# Fitting a minibinder to a DUF3562 protein

An exposed hydrophobic patch bordered by charged side chains poses a double problem: a binder must cover the nonpolar surface without stranding the charges around it. Here the site belongs to a DUF3562 domain-containing protein from Micrococcales, and the binder is a helical minibinder of 92 residues. All structures and binding outcomes below are computed, and none has been measured.

Target sequence: MSLEEELKAVAKVVDRLAERFPHIPRASIERAVLDEHTALDGSPIRDFVPVLVERGARGRLRGHAASGDA

Starting binder: QKKETAKMKKARKKLLKYAEVQSKKVAKFIEKNKRPPTKEEYQEYVREILDEVDDIDFDLDNDEQLFVLKDVAKIVIKKGKKKLKKKKKKKQ

The predicted pose of the binder on its target:
């Protein structure tokens, strides 16, 4: 998978997560996605990077919504 | 030389339980569209599997997960193509 294809797929991850978490600001979703994507920079297998980014970011966003209860 | 730990084998086995459903979708896709799925489309089959097990912790690091997902995707696509071959054979 090319870097361009990978970045396009990651951008679609942001869009999908925004639909799933309509109460979370898009900027927060973008940050979670960026953090997960950056954590995978060293990985040699790139084909499913966007899939793992989505799963990891989704877990963060679920936790983010929960921890916002103060 | 390596590289599949026991944890990776367990994770793959769990994900492959959903591979049959996804392989049927692949076979139907090829039959309907007269082409194999693109890279984005086969990633979607794997993403759907992960959505089904979203609450399961596989206890794998990122490289282990990426390896397992790539392997699962290969199996899903191969099974889907195989289903079309079997279907054509039965129609003699």

Each design mutates the parent, the best binder so far. Mutations always come in groups, so explanations for individual residues are inferences.

## Helix 2 and the charged rim

The first design combines E40→D, F58→M and L69→K. Binder E40 forms a salt bridge with target K12, loop residue F58 rests against target R55, and L69 in helix 3 covers target F48 and L52. Predicted binding is much weaker, with no reliable pose to inspect. Placing a charged lysine against nonpolar side chains is one plausible cost.

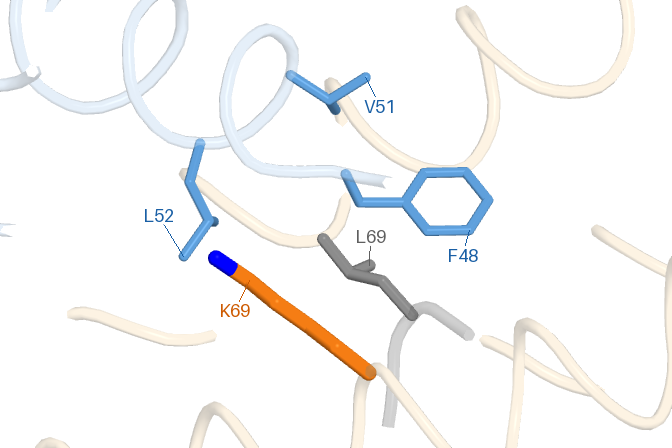
L69→K laid onto the parent's pose near target F48, V51 and L52, with the old side chain gray, the new one orange and target residues blue. Throughout, dashed lines are the polar contacts of just the one model drawn; a bond that most other predictions lack is treated as absent in the text.

E40→D returns alongside Y42→T, R47→Q and D63→H. Binder Y42 packs against target F48, and D63 hydrogen-bonds to target S43. Binder R47 lies against target V51 and the like-charged R16 while pairing with target E54. The design scores below the parent. D40 misses target K12, T42 has no steady partner, Q47 merely touches target E54, and H63 leans on target S43 and P44. The shorter side chains in helix 2 probably lack reach.

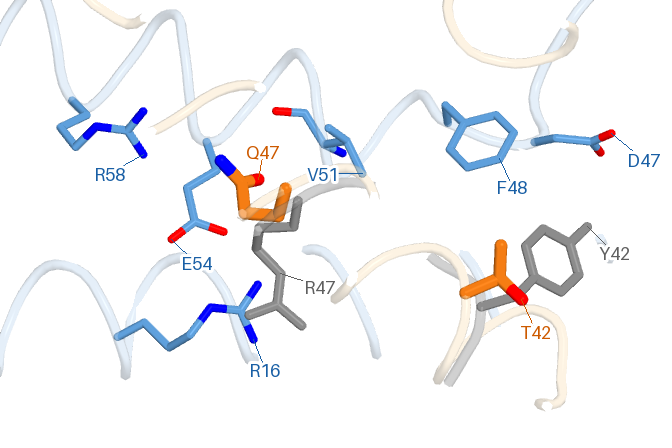
R47→Q and Y42→T near target R16, F48, V51 and E54.

Next come K39→Y, R47→K and D54→S. Binder K39 only grazes target M1 and E5, whereas D54, in the loop after helix 2, pairs with target R58 and R62. This combination comes out behind in the prediction. The pose shifts: Y39 gains contacts with target E5, E6, R46 and P50, but binder Y42 and Q43 leave target F48. K47 keeps only target V51, and S54 forms no salt bridges. The new contacts apparently fail to repay these losses.

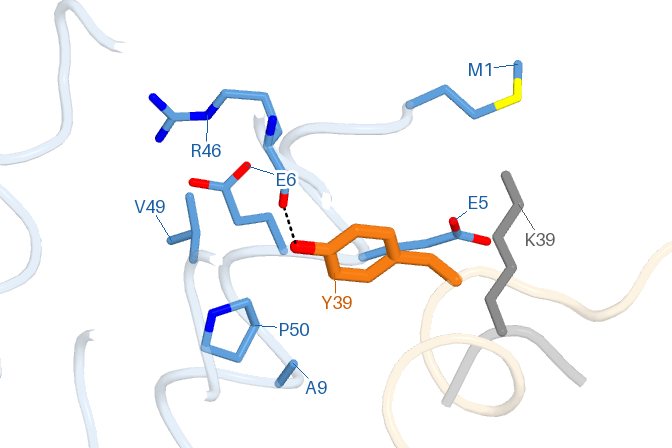
K39→Y near target E5, E6, R46 and P50.

## Helix 3 and the hydrophobic patch

Binder L66 nestles among target I45, F48, V49 and L52. L66→M is tried with E40→Y and R47→M, which replace the partners of target K12 and E54. The set is predicted to be strongly deleterious, and no dependable pose emerges. Losing both charges could explain this without implicating the methionine at 66.

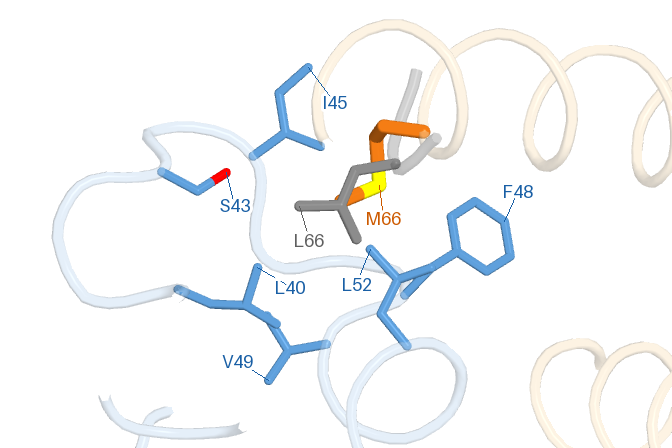
L66→M beside target I45, F48, V49 and L52.

The same positions, with the same original partners, now receive E40→H, R47→V and L66→I. The design scores far below the parent and cannot be placed with confidence. Both salt-bridging groups are again gone, and isoleucine, which branches closer to the backbone than leucine, may fit the patch differently.

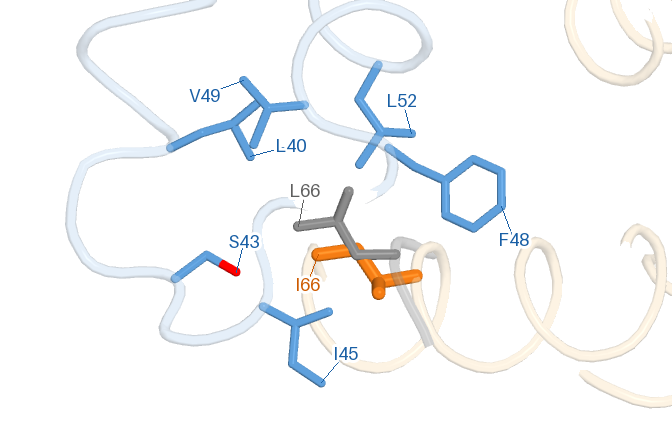
L66→I beside target I45, F48, V49 and L52.

Another design joins D54→Q, L66→V and F67→W, altering the acid facing target R58 and R62, the leucine on the patch, and a ring resting on target I45. Predicted binding is far weaker, and the pose is unresolved. Lost charge, a shorter side chain at 66 and a bulkier ring are all possible causes.

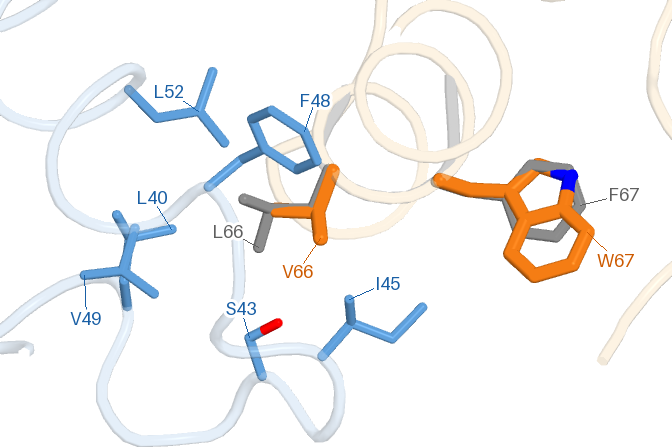
L66→V and F67→W near target I45, F48, V49 and L52.

L66→N accompanies Y42→E, Q43→N and I56→V. Like L66, binder Y42 and Q43 touch target F48; Q43 also hydrogen-bonds to the backbone of target D47, and the backbone of I56 bonds to target R55. The design comes out behind in the prediction. N66 hydrogen-bonds to the backbone of target I45 and F48 but gives up V49 and L52. E42 loses contact, N43 loses its hydrogen bond, and V56 keeps its own. Polar bonds seem an incomplete substitute for nonpolar coverage.

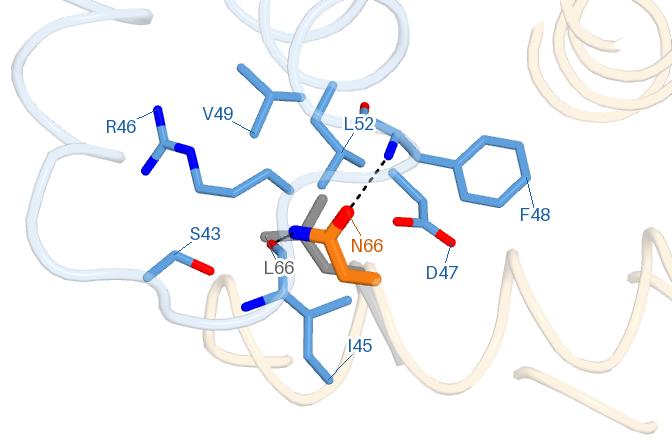
L66→N near target I45, F48, V49 and L52.

## The binder's loop and the inner face of helix 2

K39→S, D54→E and Q65→L alter a lysine that skims target M1 and E5, the partner of target R58 and R62, and a glutamine lying on target L52. Predicted binding is stronger, and this design becomes the parent. S39 has no steady contact, while E54 and L65 keep their predecessors' partners. Glutamate may reach the arginines more comfortably, and leucine is a better chemical match for target L52.

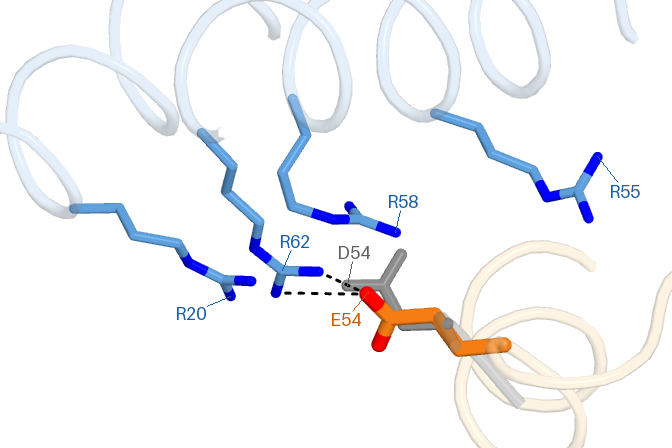
D54→E among target R20, R55, R58 and R62.

On this parent come Y42→K, Q43→V and L50→M. Binder Y42 now only brushes target F48, Q43 contacts target M1, D47, F48 and V51, and L50 lies on target R55. The design scores far above the parent, and all three mutations carry forward. K42 still only brushes target F48, V43 packs against target M1 and F48, and M50 spans target V51 and R55. Binder D55 gains a salt bridge with target R62, though binder R47 loses its bridge to target E54. A more hydrophobic helix face probably suits the patch.

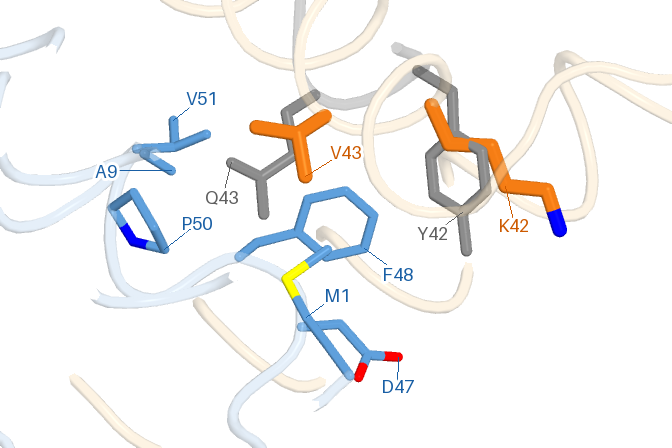
Q43→V and Y42→K near target M1, D47, F48 and V51.

Among V26→A, F29→L, V46→I and D59→G, only V46 starts with a steady contact, on target F48; the others sit in helix 1 or the loop. The group is predicted to be beneficial and forms the new parent. I46 reaches target V51 as well as F48, and binder K42 settles against that ring. The extra carbon may fill a gap, although the other mutations, still out of contact, could act through the binder's fold.

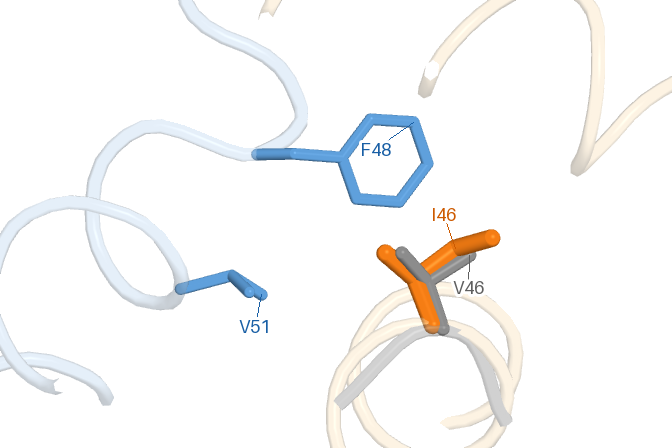
V46→I beside target F48 and V51.

K42→S, I46→A and L69→V shorten side chains that touch target F48, while V53→T changes a residue whose backbone bonds to target R55. Predicted binding is weaker. A46 and V69 still meet target F48, but S42 hardly does, and A46 loses target V51. T53 keeps the backbone bond, while binder K70 loses its salt bridge to target D47. Thinner packing around the ring is a likely cause.

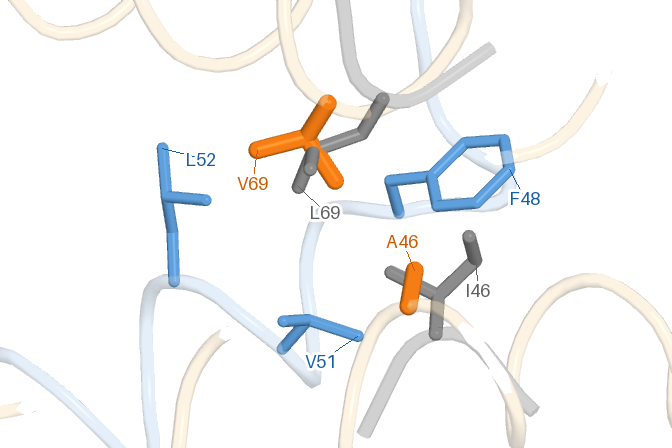
I46→A and L69→V near target F48, V51 and L52.

## Target arginines and the neighboring nonpolar surface

The next design carries R47→E, D51→N, L66→M and F67→A. Binder R47 sits by target R16, D51 pairs with target R58, L66 covers the patch, and F67 touches target I45. It comes out far behind in the prediction. E47 pairs with target R16 but lies near the like-charged target E54, trading one repulsion for another. M66 retains leucine's partners, so suspicion falls more on N51 and A67, which scarcely reach target R58 and I45, respectively.

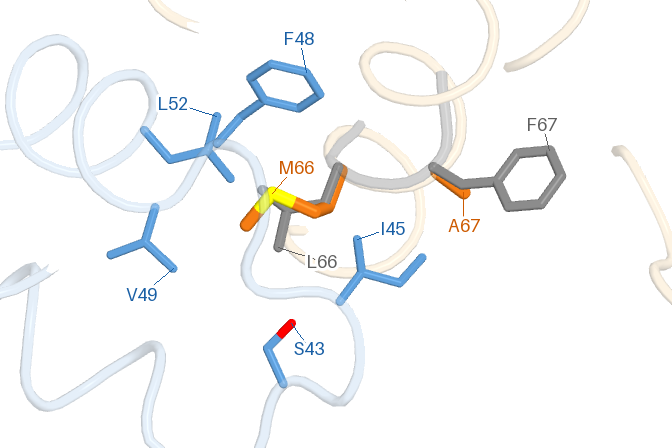
L66→M and F67→A near target I45, F48, V49 and L52.

I46→Y and A73→W enlarge residues touching target F48, and E54→D shortens the binder glutamate, which in this parent pairs with target R20, R58 and R62. The design scores far below the parent. D54 no longer reaches target R20. Y46 and W73 keep their positions' partners, but binder V43 leaves target F48, suggesting that the large rings crowd it.

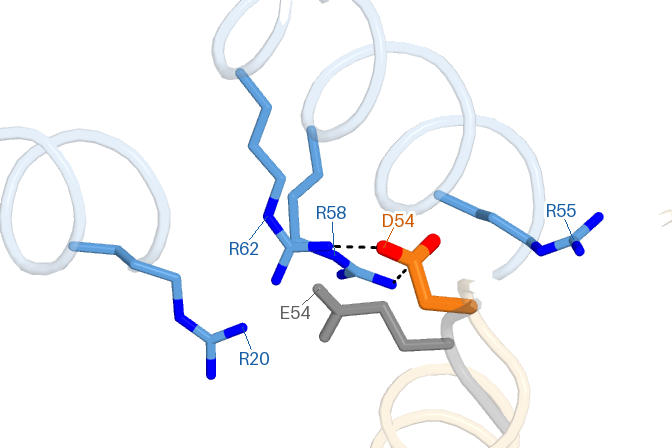
E54→D among target R20, R55, R58 and R62.

D51→Q, F58→E and F67→I replace a partner of target R58, a ring barely meeting target R55, and the ring on target I45. Predicted binding is much weaker. I67 still touches target I45, but neither Q51 nor E58 holds a contact. Binder E54 also loses target R58, and binder D55 loses target R62. The salt bridges may depend on one another, or on a loop shape that F58 supports.

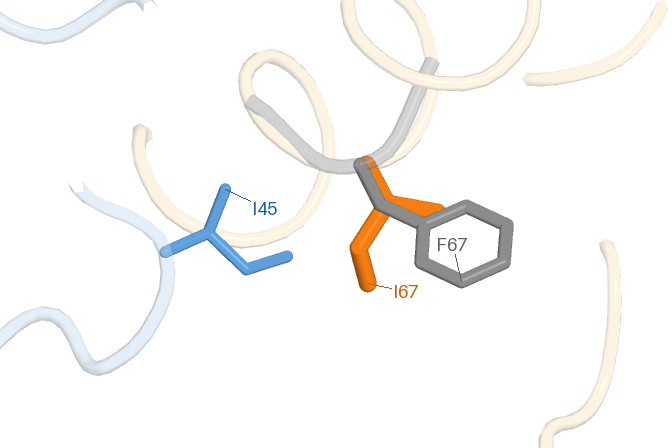
F67→I beside target I45.

K42→V, L66→I and L69→Y all change residues lying against target F48. Together they are predicted to be strongly deleterious. V42 loses contact, I66 keeps target I45 and L52 but drops F48 and V49, and Y69 touches target F48 and V51. Binder D51 also loses its bridge to target R58. Side-chain shape appears to matter here as well as hydrophobicity.

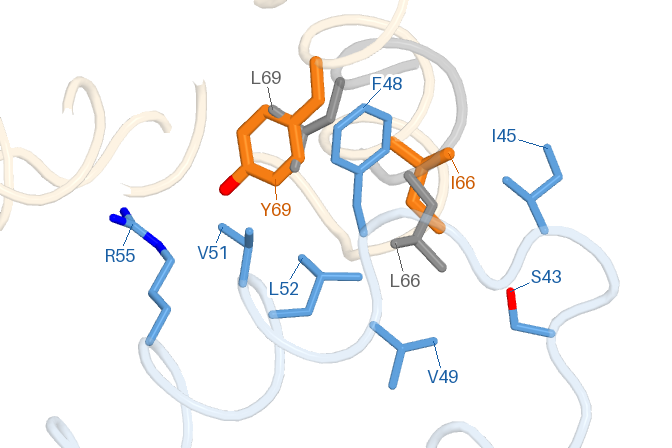
L66→I and L69→Y near target I45, F48, V49, V51 and L52.

V53→M, E54→L and F67→Y alter the residue whose backbone bonds to target R55, the glutamate among the target arginines, and the ring on target I45. This design scores below the parent. M53 and Y67 preserve those contacts, while L54 only packs against target R58. The missing salt bridges are the most evident cost.

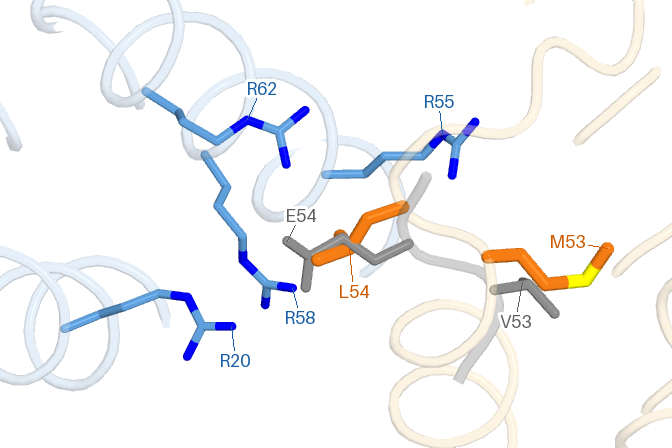
E54→L and V53→M near target R20, R55, R58 and R62.

## The whole interface

The best design overall carries V26→A, F29→L, K39→S, Y42→K, Q43→V, V46→I, L50→M, D54→E, D59→G and Q65→L. It scores far above the starting binder, with a confidently predicted interface.

Final binder: QKKETAKMKKARKKLLKYAEVQSKKAAKLIEKNKRPPTSEEKVEYIREIMDEVEDIDFGLDNDELLFVLKDVAKIVIKKGKKKLKKKKKKKQ

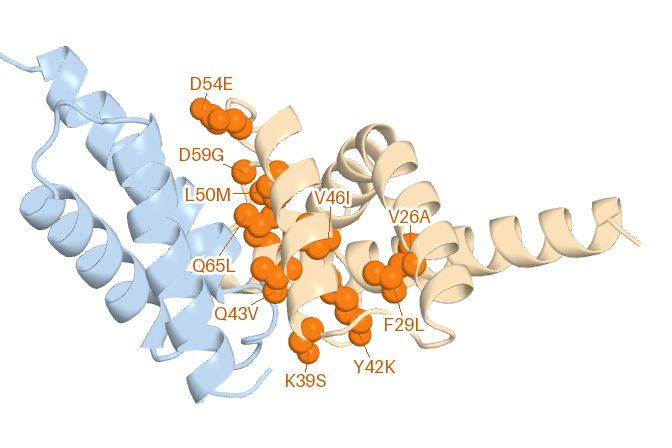
The final complex, with the target pale blue, the binder pale orange and side chains that differ from the start as orange spheres.

The predictions favor medium-sized nonpolar side chains over target I45, F48, V49, V51 and L52: binder V43, I46, M50, L65, L66 and L69, flanked by F67 and a small A73. At the rim they favor acids at binder 51, 54 and 55 facing target R20, R58 and R62, with glutamate at 54 for reach. Binder E40 and K70 supply partners for target K12 and D47, and the backbone at binder 53 and 56 holds target R55.

The predictions disfavor designs that neutralize those acids, shrink the side chains around target F48 or add large rings beside it. Every design replacing binder R47, L66 or F67 also falls behind, although none isolates those mutations, so keeping them is the cautious choice.